Designing an antibody against a TusA family sulfurtransferase

The binder covers a largely helical surface of a TusA family sulfurtransferase from Rhodospirillales, where nonpolar side chains lie between basic and acidic patches. All structures and binding effects here are computed from models, not measured.

Target: MGDTTVLDVKGLGCPVPILRANRAVKEMIPGDTLEILATDSDAPQDFEIFCDNTGHRYLGCEKQDDVFVIRLEIVT

Starting antibody Fv: VH: QVQLVESGGGVVQPGRSLRLSCAASGFTVSKHNMHWVRQAPGKGLEWVAIIWPDGSNKYYADSVKGRFTISRDNSKNTLHLQMNSLRAEDTAIYYCARMPSFLGLFKLGDPKDVWGQGTTVTVSS VL: QSVLTQPPSVSEAPRQRVTISCSGSSSEFEDYAINWYQQFPGKAPKLLIYYDDFRYSGVSDRFSGSKSGTSASLAISGLQSEDEAYYYCAAWVSSIKISVFGGGTKLTVL

Structure prediction before any mutation:
């Protein structure tokens, strides 16, 4: 149903991952998933705050090796 | 109620020193990036310095590097700016300002949501 | 040359819409988080917009931000006489560890 877009922000720190995610979600539609690949240890919390501020749904975070895989669902 | 109040401004001769203080109420300064920003008469805003919550990360505008020191006294909940070797160009209103802690996105001192009303420093001979 | 460039002044009639631009010459401008401040004469600045287009708590929805390429904009709709003020864009430049303000724009409501 919804599509998944991958945002690769490995090696990048605040505020760049959030700024690029904010741009990406504007090209997506409700029900789509944004998957963020990040290495900044603060990224999981930053994206929870991002979802709180935007109303998008935080789906969770997995750590695969040294990479955080963060997912959120587009809501409007 | 969240508030910042600056003090310690005055008129001094070039080459002298001055120490500004910023008293915070309603929040804990050590949990925020804290800034000094100045504004010369009739001019725009100029960022001066930042101190991070850990207290060891401090950064300065090139115009004040080596002359100004930002610091914080956690026991008094105050921010300070030690200004040495003052020049006429340092004449300005000095504001202290807070970055909101709930916006963890701005760890490097970006938005400033609470400002004091400023304290005036005049450097003249 | 300033890192952030703003027009010195803009003007527009009451109830209309105005935009204030903020542009950078650096290729890294797209990765700056642009904030906007309002300042009345003799008063401290007030945060309006952060991270390009997030509205700060309590700020009227007549204010909005946007960013595209090397330019960012503050838009003010339904202009009122009390919107007459100076407006500053600002950013943190991570590569050199500084915070910068644009030169400021005086808004006049005619």
């Amino acid at each position: 149903m919804g599509d998944t877009t991958v945002l690769d922000v490995k090696g990048l720190g605040c505020p760049v991952p959030i700024l690029r995610a904010n741009r990406a979600v504007k090209e997506m539609i409700p029900g789509d998933t944004l998957e963020i690949l990040a290495t900044d240890s603060d990224a999981p919390q930053d994206f929870e705050i991002f979802c709180d501020n935007t109303g998008h749904r935080y789906l969770g975070c997995e750590k695969q090796d040294d990479v955080f895989v963060i997912r959120l669902e587009i809501v409007t | 109620q969240v508030q910042l109040v600056e003090s310690g401004g005055g008129v001094v001769q070039p080459g002298r020193s001055l120490r500004l203080s910023c008293a915070a109420s309603g929040f804990t300064v050590s949990k925020h990036n804290m800034h000094w920003v100045r504004q010369a008469p009739g001019k725009g805003l100029e960022w001066v310095a930042i101190i991070w919550p850990d207290g060891s990360n401090k950064y300065y505008a090139d115009s004040v590097k080596g002359r100004f020191t930002i610091s914080r006294d956690n026991s008094k909940n105050t921010l300070h700016l030690q200004m040495n070797s003052l020049r006429a160009e340092d004449t300005a209103i000095y504001y202290c300002a807070r970055m909101p802690s709930f916006l963890g996105l701005f760890k490097l001192g970006d938005p400033k949501d609470v400002w004091g009303q400023g304290t005036t420093v005049t450097v003249s001979s | 040359q300033s890192v952030l460039t703003q027009p010195p002044s803009v003007s527009e009639a009451p109830r209309q819409r105005v935009t204030i631009s903020c542009s950078g010459s650096s290729s890294e401008f797209e990765d700056y988080a642009i904030n906007w401040y309002q300042q009345f004469p003799g008063k401290a600045p007030k945060l309006l917009i952060y991270y390009d287009d997030f509205r700060y708590s309590g700020v009227s929805d007549r204010f909005s931000g946007s960013k595209s390429g090397t330019s960012a904009s503050l838009a003010i709709s339904g202009l009122q006489s009390e919107d007459e003020a100076y407006y500053y864009c600002a950013a943190w430049v991570s590569s050199i560890k500084i915070s910068v303000f644009g030169g400021g724009t005086k808004l006049t409501v005619l």

HC and LC mark the antibody's heavy and light chains, each numbered sequentially; unprefixed residues are the target's. Initially, LC CDR1 and CDR2 cover Pro15, Leu19, Phe50 and the basic patch, while HC CDR3 reaches Ile18 and Asp42. Each variant is compared with the parent sequence, the best so far.

Q: What do HC Gly104Arg, Leu105Ser and Lys107Asn do with LC Ser94Lys?

A: Predicted binding is essentially unchanged, and the parent stays. HC Arg104 gains packing against Gln45 and Ile49, HC Ser105 trades Ile18 for Cys14, and HC Asn107 gives up the Asp42 salt bridge. LC position 94 remains peripheral. Gains and losses may cancel.

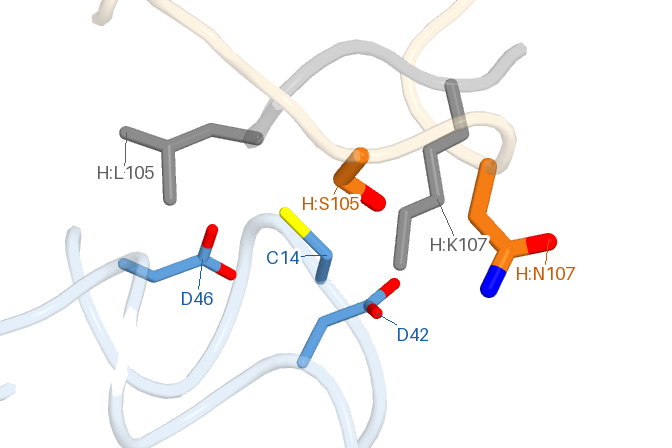
HC Leu105Ser and Lys107Asn near Cys14, Asp42 and Asp46, old binder overlaid on the new pose, with old side chains gray, new ones orange and target residues blue. Each close-up shows one of several predicted models, with close polar atoms joined by dashes; some don't hold up in repeat predictions, and the text doesn't count them.

Q: How do LC Glu30Ala and Tyr51Arg fare?

A: They are predicted to impair binding. LC Glu30 made a backbone hydrogen bond to Arg23, and LC Tyr51 rested on Pro15, Ile18 and Leu19. The variant cannot be placed reliably, but arginine plausibly suits that nonpolar patch poorly.

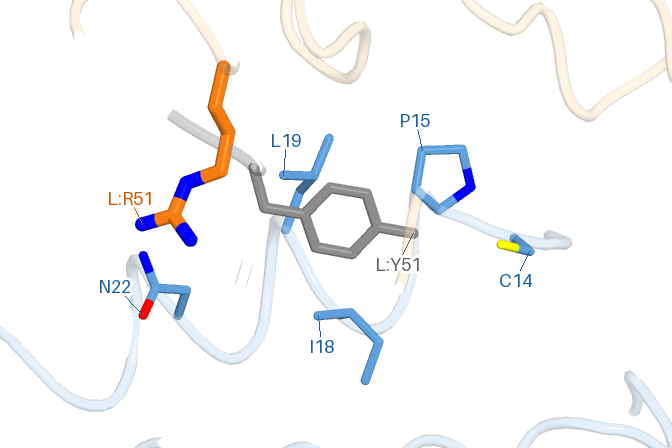
LC Tyr51Arg with Cys14, Pro15, Ile18, Leu19 and Asn22.

Q: What about LC Asp31Gly, Ala33Ile, Tyr50Phe and Ser94Thr?

A: This variant comes out behind in the prediction, with an uncertain pose. Glycine cannot reproduce LC Asp31's salt bridge to Arg20, and isoleucine may crowd Pro15, where LC Ala33 fitted. The other two positions had little target contact.

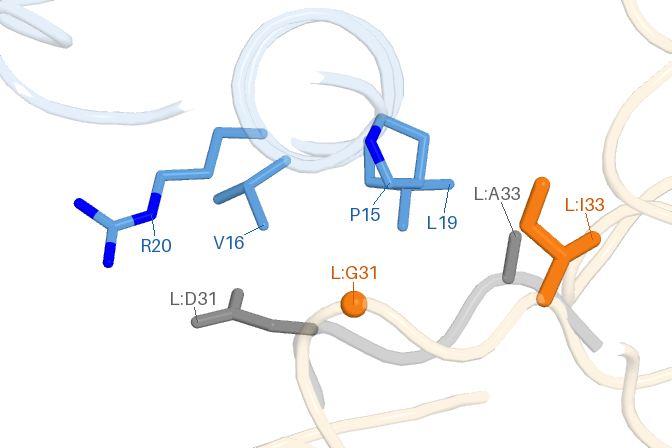
LC Asp31Gly and Ala33Ile with Pro15, Val16, Leu19 and Arg20.

Q: What follows from HC Phe102Leu with LC Phe54Thr?

A: Predicted binding is reduced, and no dependable pose emerges. HC Phe102 only grazed Ile49, whereas LC Phe54 lay against Asn22, Phe50, Asn53 and Thr54. Threonine is probably too small to cover that surface.

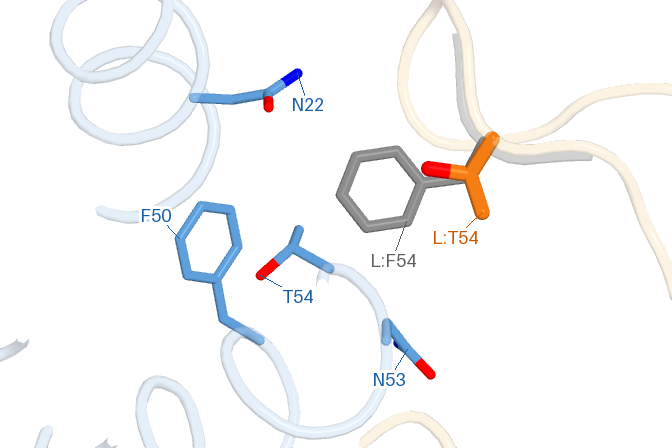
LC Phe54Thr, overlaid on the parent's pose, with Asn22, Phe50, Asn53 and Thr54.

Q: And LC Asp53Gln with Phe54Trp?

A: The pair is computed to be unfavorable. LC Asp53 hydrogen-bonded to Asn22 and paired with Lys26; glutamine lacks its charge, and tryptophan may be too bulky next door. The new contacts are uncertain.

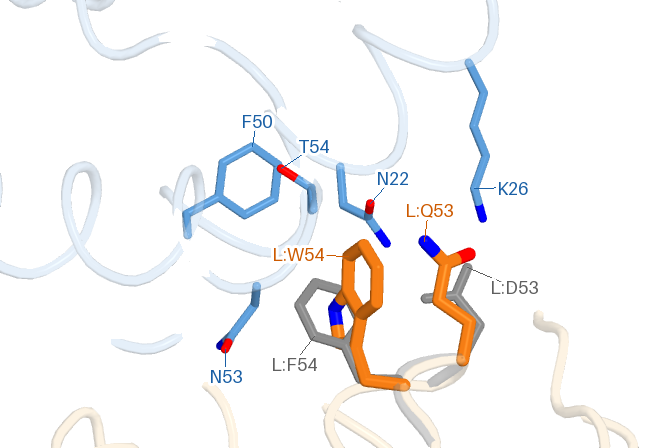
LC Asp53Gln and Phe54Trp, overlaid on the parent's pose, with Asn22, Lys26, Phe50, Asn53 and Thr54.

Q: What happens with HC Leu103Phe and Leu108Gly?

A: The variant is predicted to bind more tightly and becomes the parent sequence. Contacts hardly explain why: HC position 103 loses a faint touch on Asn53, and HC Gly108 only brushes Cys14. Glycine might let CDR3 settle differently.

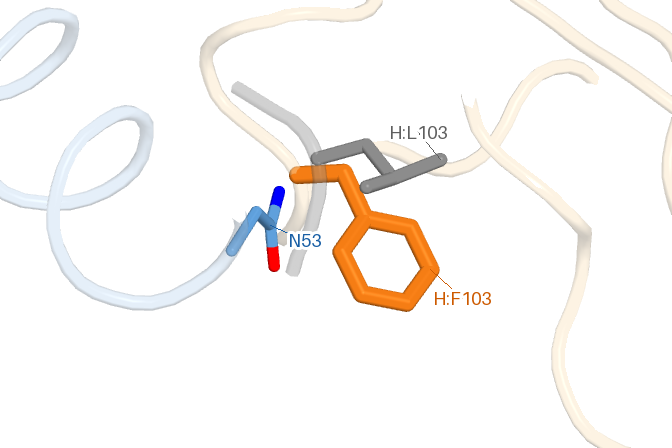
HC Leu103Phe with Asn53.

Q: How does LC Tyr32Met do alone?

A: Predicted binding is improved, and the mutation is carried forward. Both side chains merely skim Leu19, so the contacts offer no explanation.

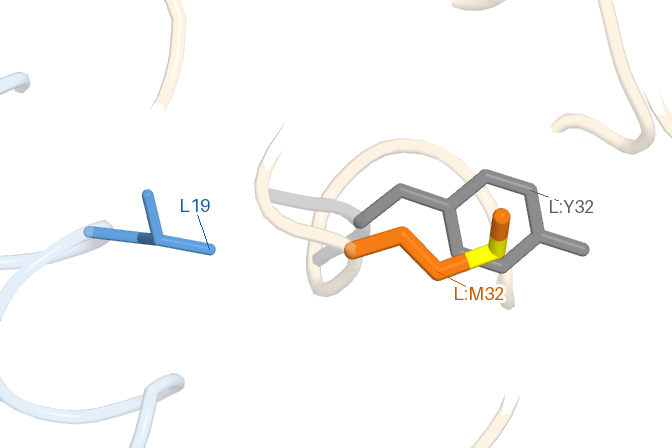
LC Tyr32Met with Leu19.

Q: What is the effect of HC Leu105Ile with LC Tyr51His?

A: The variant is predicted to bind more weakly. HC position 105 has no stable contact either way. The smaller, more polar LC His51 loses Ile18 and only grazes Pro15 and Leu19, while LC Ala33 slips off Pro15 and LC Phe54 off Asn53. Tyrosine's ring may steady its neighbors too.

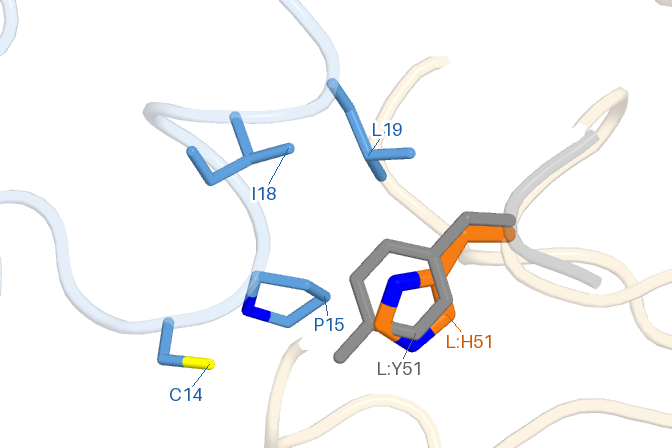
LC Tyr51His with Cys14, Pro15, Ile18 and Leu19.

Q: What does HC Gly104Arg do by itself?

A: It is predicted to impair binding. Arginine packs and hydrogen-bonds with Gln45, but glycine's backbone hydrogen bond to Asp46 disappears. In this version of the loop, that seems a poor exchange.

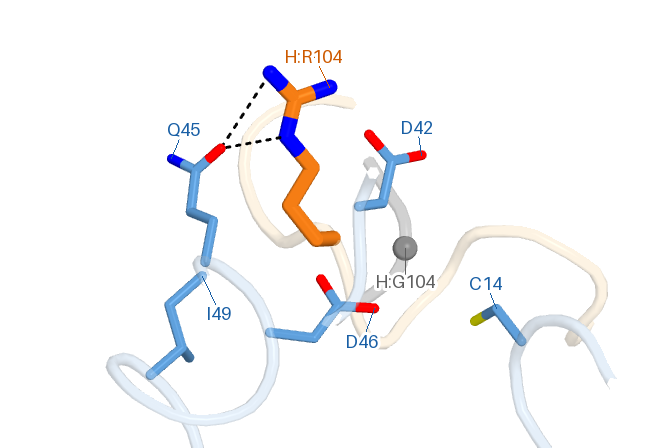
HC Gly104Arg with Cys14, Asp42, Gln45, Asp46 and Ile49.

Q: What if HC Gly104Arg comes with HC Leu105Ser, Gly109Val and Pro111Gly?

A: This set comes out ahead in the prediction and becomes the parent sequence. HC Arg104 and Ser105 lightly touch Cys14 and Asp42, the serine also Asp46, while HC positions 109 and 111 make no lasting contact. HC Lys107 leaves Cys14 and its Asp42 salt bridge for Ile49. Moving a glycine and removing a proline may reshape the loop to accommodate arginine, though no single mutation can be credited.

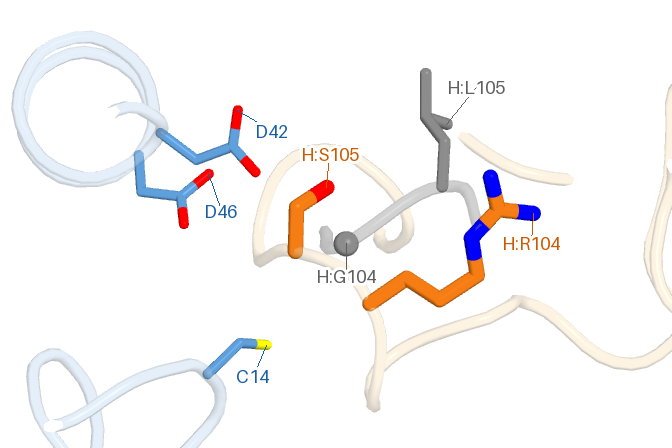
HC Gly104Arg and Leu105Ser near Cys14, Asp42 and Asp46, old binder overlaid on the new pose.

Q: How do LC Asp31Gln and Tyr51Asn compare?

A: Predicted binding is sharply reduced, and the pose is unresolved. LC Asp31 had been pairing with both Arg20 and Arg23. Losing that charge along with the ring over Pro15, Ile18 and Leu19 probably removes important anchors.

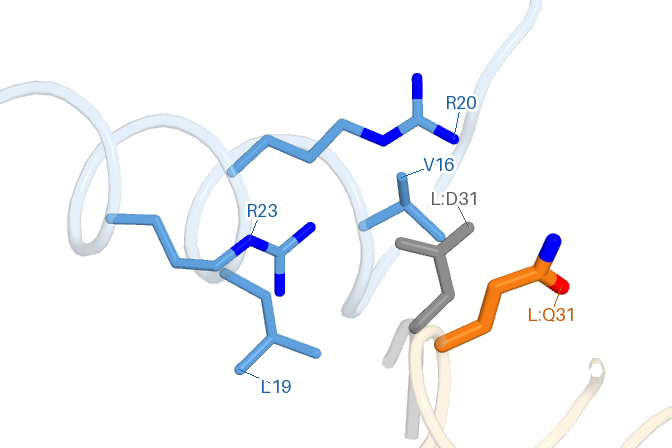
LC Asp31Gln, overlaid on the parent's pose, with Val16, Leu19, Arg20 and Arg23.

Q: What comes of HC Arg104Gly with LC Phe54Tyr?

A: The pair is computed to be strongly unfavorable. LC Tyr54 hydrogen-bonds to Asn22 but no longer packs against Phe50 or Asn53, suggesting its hydroxyl displaces the ring. HC position 104 shifts its light contacts to Asp46 and Ile49, and HC Lys107 leaves Ile49, so either mutation could contribute.

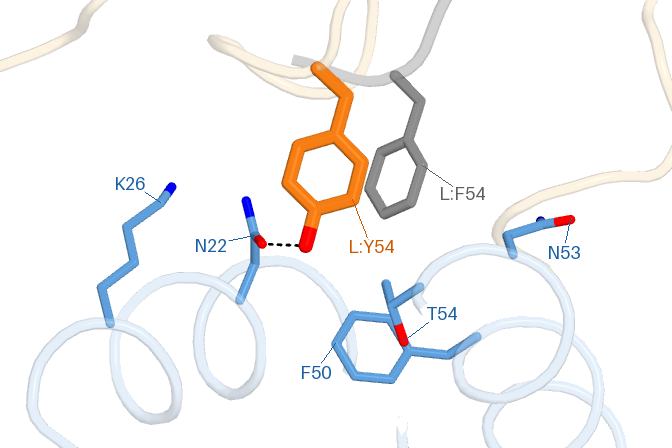
LC Phe54Tyr with Asn22, Lys26, Phe50, Asn53 and Thr54.

Q: What about LC Asp52Gly and Asp53Met?

A: They come out far behind in the prediction. LC Met53 rests against Asn22 but replaces neither the hydrogen bond nor the Lys26 salt bridge, and LC Gly52 loses a slight touch on Leu19. The binder shifts, shedding packing at Leu19, Asn22 and Ile49, so these aspartates may help position it.

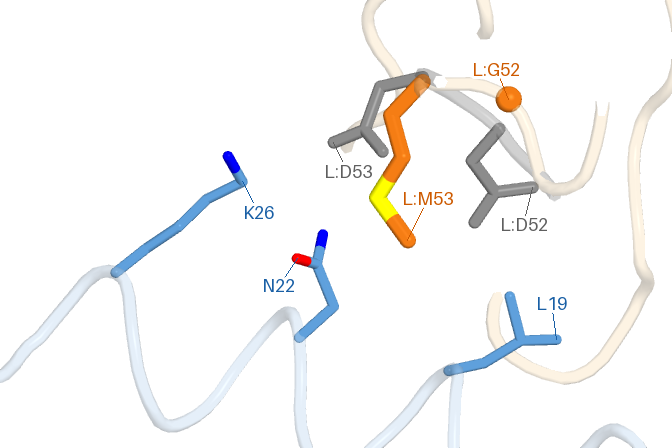
LC Asp52Gly and Asp53Met with Leu19, Asn22 and Lys26.

Q: How do HC Ser105Val and Lys107Tyr fare with LC Asp52Trp and Asp53Ser?

A: The variant is predicted to bind much more weakly, and its placement is unreliable. The Lys26 partner is gone again, and nonpolar bulk replaces polar HC residues beside Asp46, where HC Lys107 made a backbone hydrogen bond. Either could matter, as could tryptophan near Leu19.

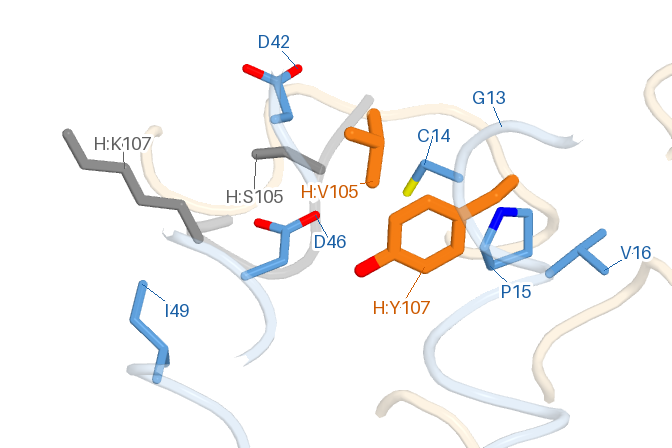
HC Ser105Val and Lys107Tyr, overlaid on the parent's pose, with Gly13, Cys14, Pro15, Val16, Asp42, Asp46 and Ile49.

Q: What do HC Phe102His and Phe103Val do?

A: They are predicted to impair binding. Both phenylalanines lightly touched Cys14, and HC Phe102 also Pro15. Histidine grazes Ile49 instead, valine makes no stable contact, and HC Lys107 leaves Ile49. The rings may support the loop's shape.

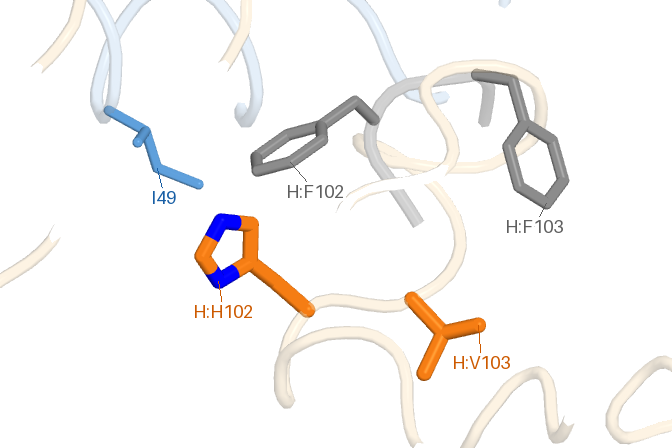
HC Phe102His and Phe103Val near Ile49, old binder overlaid on the new pose.

Q: And HC Phe102Leu with LC Asp31Asn, Asp53Gln and Phe54Tyr?

A: Predicted binding is greatly reduced. The amides stay near the target but lose the salt bridges to Arg20, Arg23 and Lys26, suggesting that shape cannot substitute for charge. LC Tyr54 again misses Phe50, and HC Leu102 only brushes Ile49 and Asn53. HC Lys107 regains Asp42, apparently without compensating.

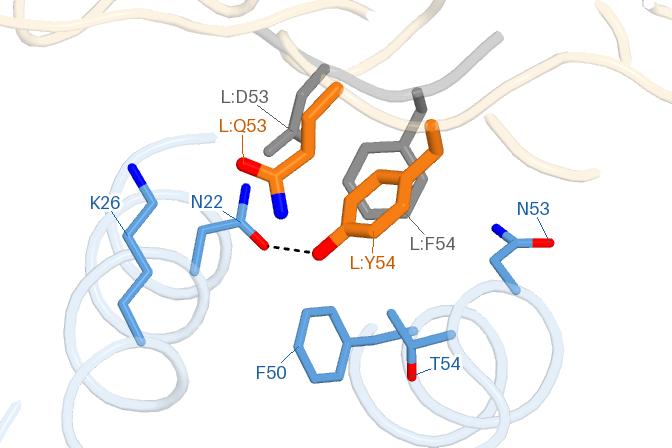
LC Asp53Gln and Phe54Tyr with Asn22, Lys26, Phe50, Asn53 and Thr54.

Q: What happens with HC Lys31Ser and LC Val93Asp?

A: They are predicted to improve binding and are kept. Neither position, in HC CDR1 or LC CDR3, steadily touches the target, so the effect is presumably indirect. HC Phe103 gains packing on Asp46, and HC Arg104 packs and hydrogen-bonds with Gln45, while HC Lys107 leaves Ile49.

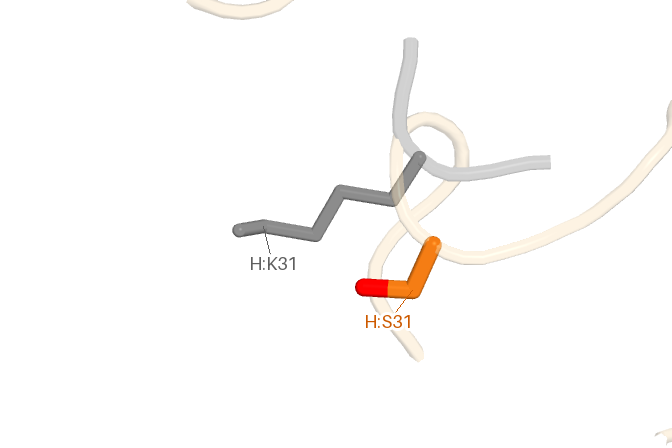
HC Lys31Ser, with no target residue close enough to draw.

That variant is the best overall, predicted to bind far more tightly than the starting antibody, with a confidently modelled interface. It carries HC Lys31Ser, Leu103Phe, Gly104Arg, Leu105Ser, Leu108Gly, Gly109Val and Pro111Gly, plus LC Tyr32Met and Val93Asp.

Final design: VH: QVQLVESGGGVVQPGRSLRLSCAASGFTVSSHNMHWVRQAPGKGLEWVAIIWPDGSNKYYADSVKGRFTISRDNSKNTLHLQMNSLRAEDTAIYYCARMPSFFRSFKGVDGKDVWGQGTTVTVSS VL: QSVLTQPPSVSEAPRQRVTISCSGSSSEFEDMAINWYQQFPGKAPKLLIYYDDFRYSGVSDRFSGSKSGTSASLAISGLQSEDEAYYYCAAWDSSIKISVFGGGTKLTVL

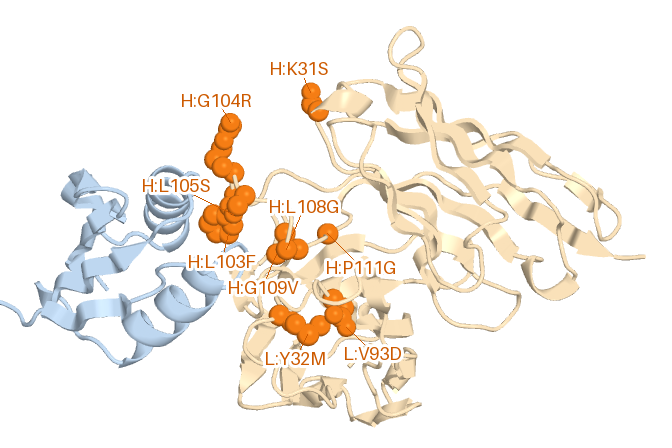
The final complex, target pale blue and binder pale orange, with side chains that differ from the start as orange spheres.

For this target, the predictions favor keeping the light chain's anchors: negative charge at LC Asp31 for Arg20 and Arg23 and at LC Asp53 for Lys26, tyrosine at LC 51 over Pro15, Ile18 and Leu19, small LC Ala33 beside it, and phenylalanine at LC 54 against Phe50. Variants that neutralize those charges, or alter those rings, fall behind in the predictions, although each also carries other mutations.

The predicted gains come from HC CDR3 and from positions with little direct contact. In the final model, HC Phe103 covers Ile18, Ile49 and Phe50, HC Val109 sits on Cys14 and Pro15, and polar HC Arg104 and Ser105 hydrogen-bond with Gln45 and Asp46. The predictions favor this pairing of nonpolar cover and polar partners as a whole loop, and caution against adding the arginine alone.